User: What chemical problem does this site pose for a binder?

Model: The target is a rice protein, the retrovirus-related Pol polyprotein from transposon TNT 1-94-like beta-barrel domain-containing protein. Its site mixes greasy helix and strand surfaces with charged groups and exposed backbone, so a binder must cover the first while finding partners for the rest. All structures and binding changes here are computed, and none is confirmed by measurement.

User: These are the sequences, with the 75-residue minibinder second.

Target: MAPRKRSHVRRKKPEERANANVSSLSNIFISAEPGATMPRWFITEAATNHMTSDKSIFSDLKPMAGLVIDGRAGAGAGLPMHGIGAVYSWEVVLQDVWYVPGMSTYIGLVSAGQLTAIGLKTEIAGDVCTITSADGSEVGKGRMVSDGIFQVDFLRVSV

Starting binder: MTEEEKKAVKDLAEIIKFLKENADKVKDFSVDTKPRIRDVLSDIYHYFKSYSKNNKELQSQLKEFSKLFLYILIQ

Each variant changes the binder and is compared with the best design so far. What about L19M with I37A? L19 grazes target L25, and I37 rests against target F29.

Model: The pair is predicted to weaken binding, so the start stays. M19 still grazes L25, but A37 leaves F29 and only brushes target I28. Binder D39 also loses its salt bridge to target R40. Alanine is probably too short here, though neither change is isolated.

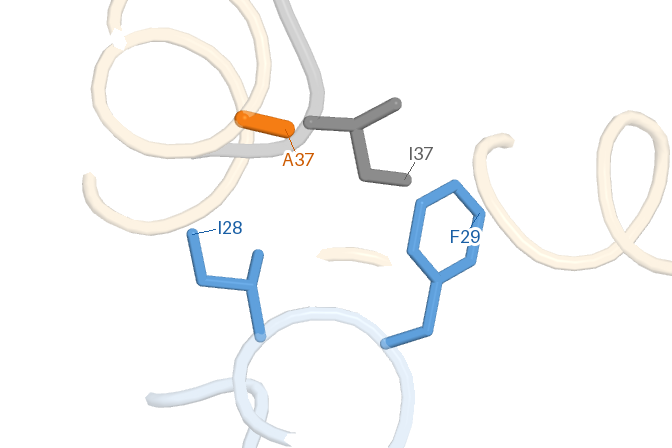
I37A beside target I28 and F29, with the old side chain gray, the new one orange and target residues blue. In every panel, a dashed line is a polar contact in that particular model; the description keeps to bonds found in a majority of the models.

User: And F29K? The binder's F29 sits in a loop, with no lasting target contact.

Model: This is predicted to strengthen binding and is carried forward. K29 lies against the target's own F29 and hydrogen-bonds to its backbone. Lysine likely suits the spot because its carbon chain can cover a ring while its amine donates a hydrogen bond.

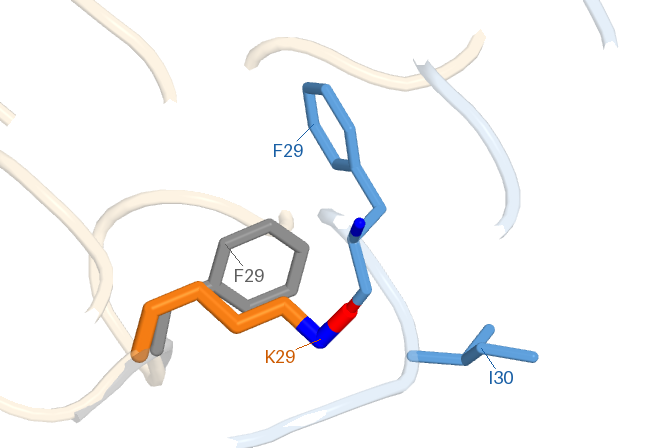
Binder F29K near target F29 and I30.

User: What about K49L with S66K? K49 forms a salt bridge with target D127, while S66 hydrogen-bonds to target S146 and the D147 backbone.

Model: They are predicted to weaken binding greatly and are dropped. No reliable bound arrangement emerges. Leucine cannot form the salt bridge, and lysine may be too long for serine's place.

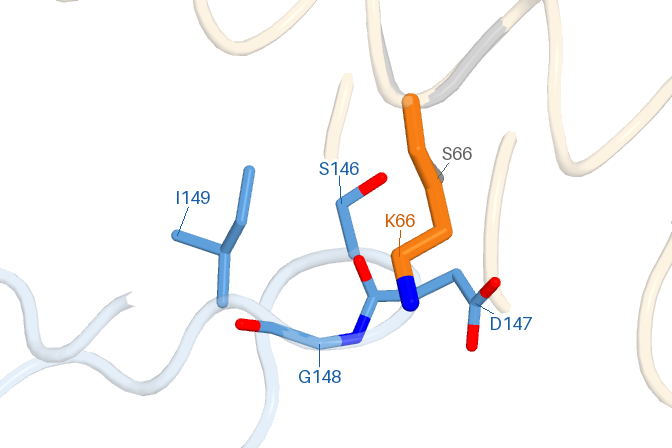
S66K laid onto the earlier design's pose, by target S146, D147 and I149.

User: Suppose the same two residues become tyrosines, K49Y and S66Y?

Model: This too is predicted to weaken binding sharply, leaving the binder's placement uncertain, so it is not kept. Tyrosine retains a hydroxyl at 66, but probably holds it too far out to replace serine's bonds, and 49 again loses its charge.

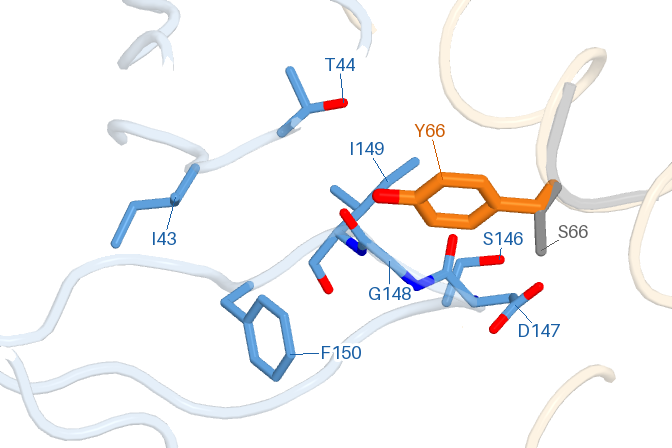
S66Y laid onto the earlier design's pose, by target S146, D147 and I149.

User: And K49N with L70F? K49 pairs with target D127, and L70, in the third helix, touches target I149.

Model: The variant is predicted to weaken binding severely and is discarded, with no dependable complex to inspect. All three replacements of K49 remove its charge, which suggests that it matters. Each comes with a larger residue elsewhere, however, so crowding could also be responsible.

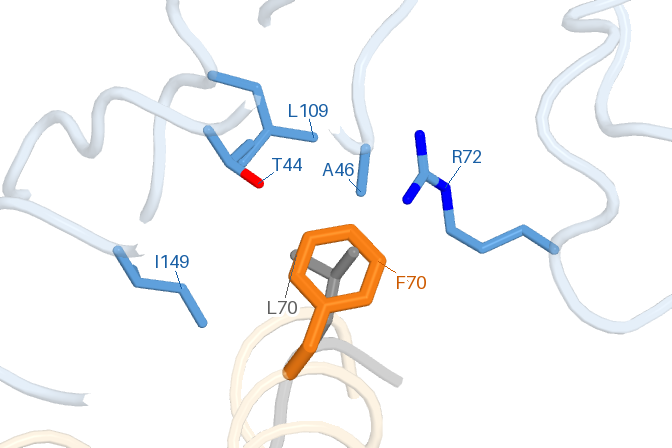
L70F among target T44, L109 and I149.

User: What do T33I and F65Q do? T33 skims target I28 and S31 through E33, and F65 skims target S146.

Model: Together they are predicted to weaken binding greatly, and neither stays. The binder has no clear docked position. Such light original contacts do not explain this; the changes might disturb the binder's own fold.

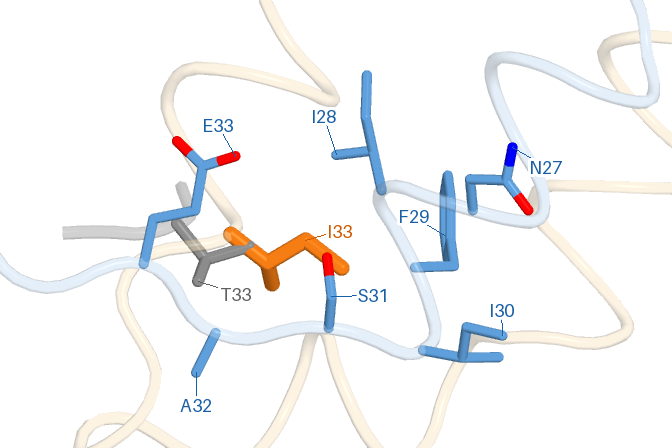
T33I laid onto the earlier design's pose, by target I28, S31, A32 and E33.

User: How about P35A with F69Y? P35, in the second helix, has no consistent target contact, while F69 covers target V145, S146 and I149.

Model: The pair is predicted to strengthen binding, and both join F29K. Y69 keeps the same partners, and A35 lightly meets target T37 and R40. Binder R36 gains a hydrogen bond to target S31, while binder R38 loses one to target S104. Removing proline may let the helix settle better, but the credit cannot be divided.

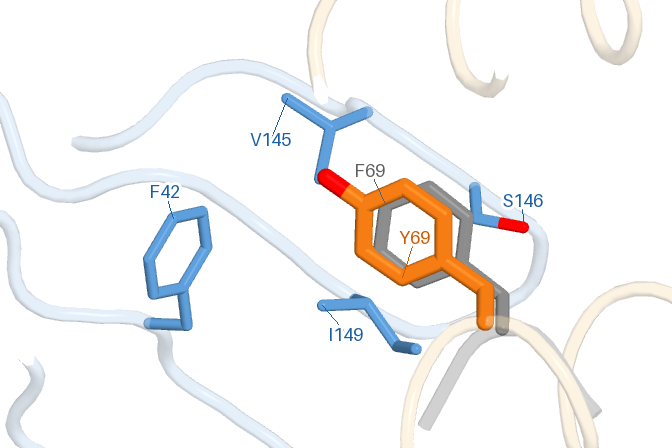
F69Y against target F42, V145, S146 and I149.

User: What about L19I with Y47Q? L19 brushes target L25 and F29, and Y47 lies on target R17 and A20.

Model: These are predicted to weaken binding and are left out. I19 brushes only L25. Q47 touches R17 and hydrogen-bonds to the target's A18 backbone, but leaves A20. One new bond may not repay the loss of a broad aromatic surface.

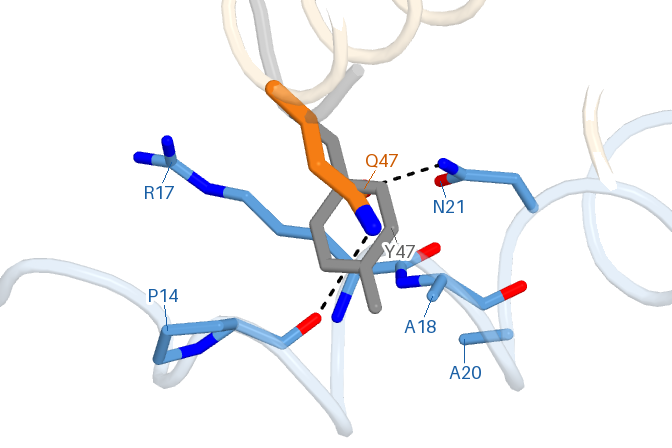
Y47Q near target R17, A18 and A20.

User: And I15V with D39V? I15 touches target N21, and D39 forms a salt bridge with target R40.

Model: The combination is predicted to weaken binding, so the best design so far stands. V15 shifts to target L25, and V39 finds no regular partner. Losing the charge pair is a plausible cause, though the two changes are not separated.

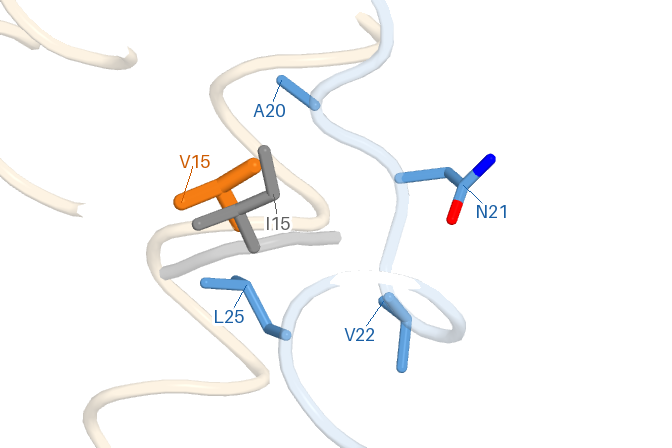
I15V near target N21, V22 and L25.

User: What happens with D32E and Y69M? D32 touches target P34 and hydrogen-bonds to the target's G35 backbone and T37. Y69 covers target V145, S146 and I149.

Model: They are predicted to weaken binding and are set aside. E32 touches only G35, without either hydrogen bond, and M69 keeps only V145. Glutamate probably overshoots the loop despite its identical charge, while methionine lacks the ring's breadth.

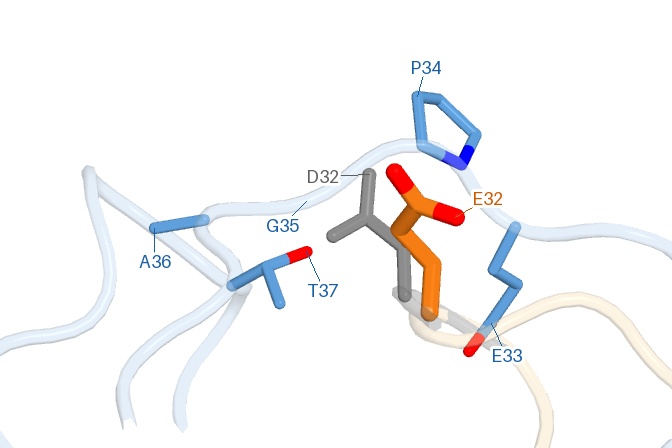
D32E beside target P34, G35 and T37.

User: And E14N with K63Y? E14 just reaches target V22, and K63 just reaches target D147.

Model: This variant is predicted to weaken binding and is not adopted. N14 loses its contact, while Y63 remains marginal. Binder I15 and F18 also lose their hold on target N21 and V22, so the first helix may have shifted.

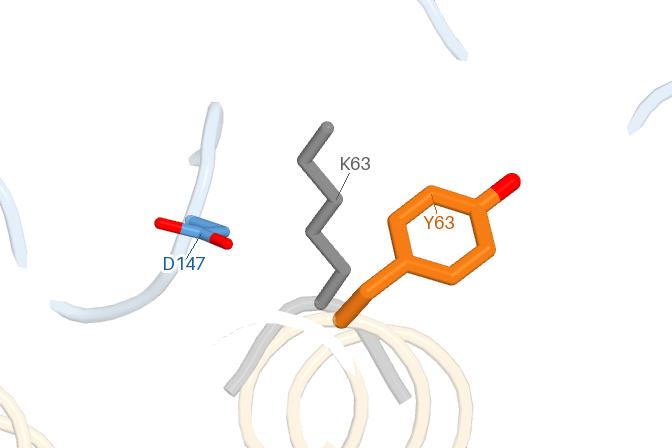
K63Y near target D147.

User: What about I37V with L73F? I37 rests against target F29, and L73 against target F42 and I107.

Model: Though both stay hydrophobic, they are predicted to weaken binding heavily and are dropped. No trustworthy complex results. Valine may fall short, as alanine seemed to, or phenylalanine may overfill leucine's space.

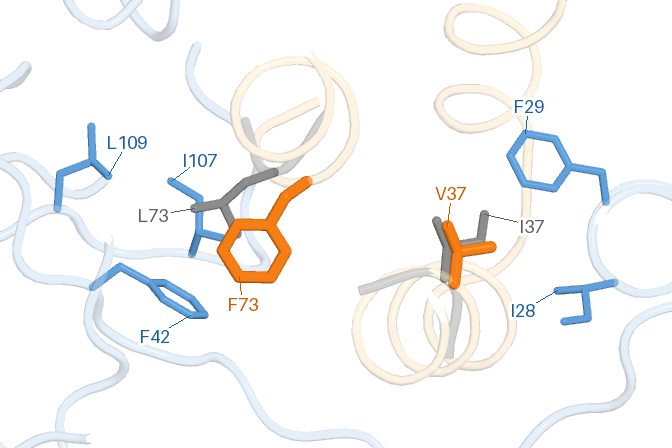
L73F and I37V with target I28, F29, F42 and I107.

User: And N22Y with F65Y? N22 touches target F29, while F65 skims target S146.

Model: The two tyrosines are predicted to weaken binding, and neither is retained. Each keeps its predecessor's contact, so the local picture explains little. Elsewhere, the binder loses contacts with target A20, N21 and S31, perhaps through a small repositioning.

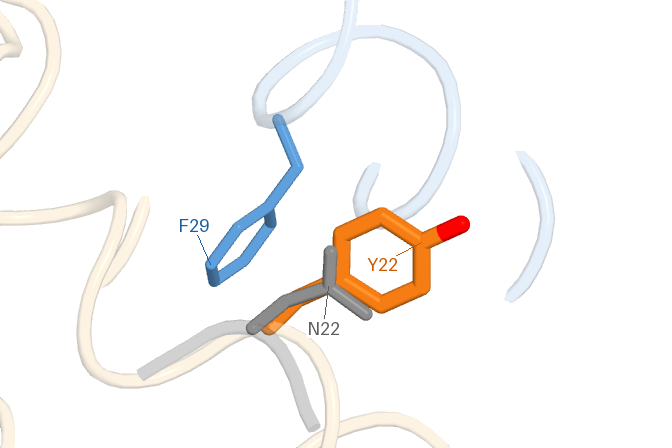
N22Y beside target F29.

User: What does H46A do alone? H46 lightly touches target R17, D127, M144 and V145.

Model: It is predicted to weaken binding greatly, so histidine stays. A46 has no persistent target contact, and binder R36 loses its bond to target S31. Histidine may fill a gap between several target segments, though its light contacts hardly account for so large an effect.

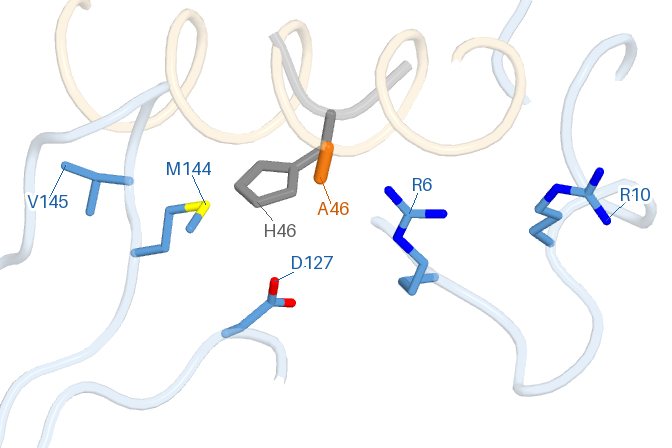
H46A near target D127, M144 and V145.

User: How about V40H with S42T? V40 touches target I28, and S42 lies against target V145 and hydrogen-bonds to its backbone.

Model: These are predicted to strengthen binding greatly, and both are carried forward. H40 contacts target N19, S24, L25 and I28, hydrogen-bonding to S24 and the N19 backbone. T42 still touches V145 but lacks serine's bond. Histidine's mix of flat surface and polar nitrogens is the likelier contributor, though it is not tested alone.

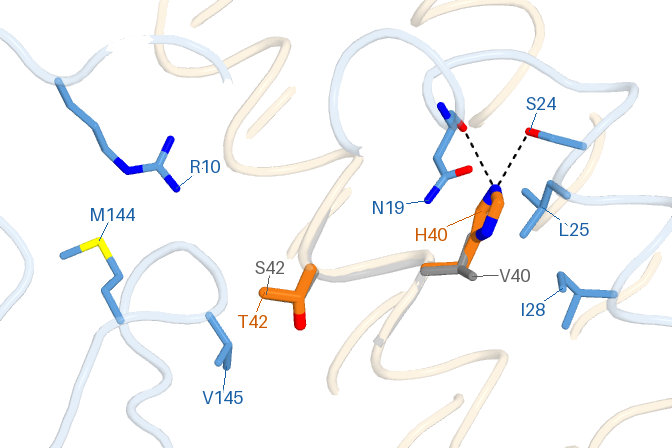
V40H and S42T with target N19, S24, L25, I28 and V145.

User: And R38H? R38 now only grazes target F42, S104 and I107.

Model: It is predicted to leave binding essentially unchanged, so arginine remains. H38 makes similarly faint contacts, with target R40 and I107. Neither side chain appears to contribute much here.

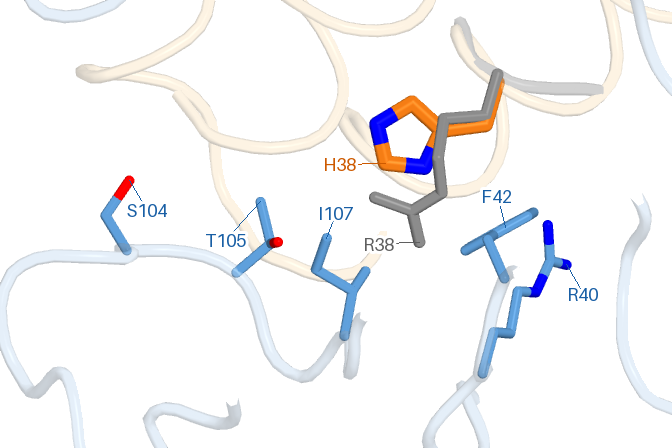
R38H near target R40, F42, S104 and I107.

User: What about A35Q with Q75E? A35 brushes target T37, and the terminal Q75 brushes target S104.

Model: The pair is predicted to weaken binding and is not kept. Q35 hydrogen-bonds to target R40 and the M38 backbone, E75 still brushes S104, and binder D32 loses its bond to target T37. The new bonds may not repay that loss and the cost of burying polar groups, but the contacts leave this unsettled.

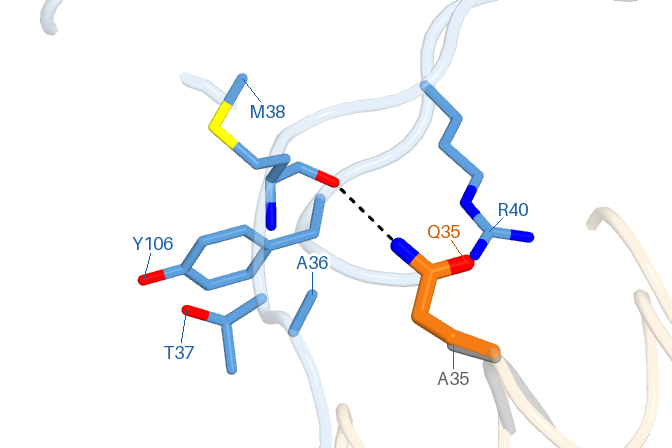
A35Q near target T37, M38 and R40.

User: Which design is best overall?

Model: The one carrying F29K, P35A, V40H, S42T and F69Y. It is predicted to bind much more strongly than the start, with a confidently modelled interface.

Final binder: MTEEEKKAVKDLAEIIKFLKENADKVKDKSVDTKARIRDHLTDIYHYFKSYSKNNKELQSQLKEFSKLYLYILIQ

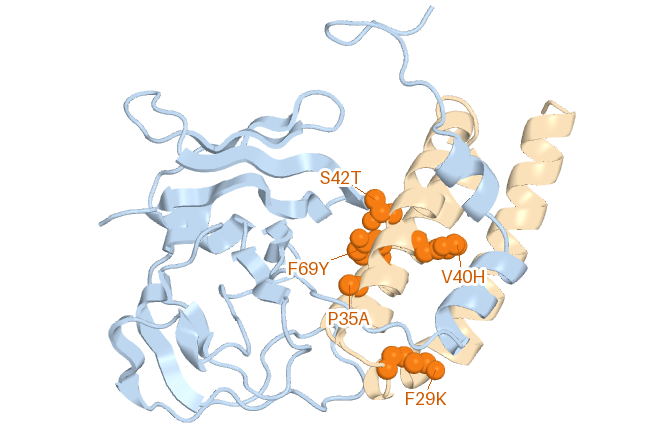
The final complex, with the target pale blue, the binder pale orange and side chains that differ from the start as orange spheres.

User: So what does this target want from a binder?

Model: The predictions favor nonpolar cover for the target's helical patch at L25, I28 and F29, supplied by binder F18, I37, L41 and I44. At its edges they favor side chains that both cover and hydrogen-bond, namely K29 and H40. On the strand side, they favor an aromatic ring at binder 69 over target V145 and I149, with leucines at 70 and 73.

Polar positions appear to need the right reach: D32 for the target's G35 loop, D39 for target R40, and a small S66 for target S146 and D147. The predictions also favor keeping H46, Y47 and K49, which ends up paired with target D147.

They argue against shrinking binder 37 or 46, enlarging 66, 70 or 73, and removing the charge at 39 or 49. Of those warnings, only the one for H46 rests on a single change; the rest are inferred from pairs.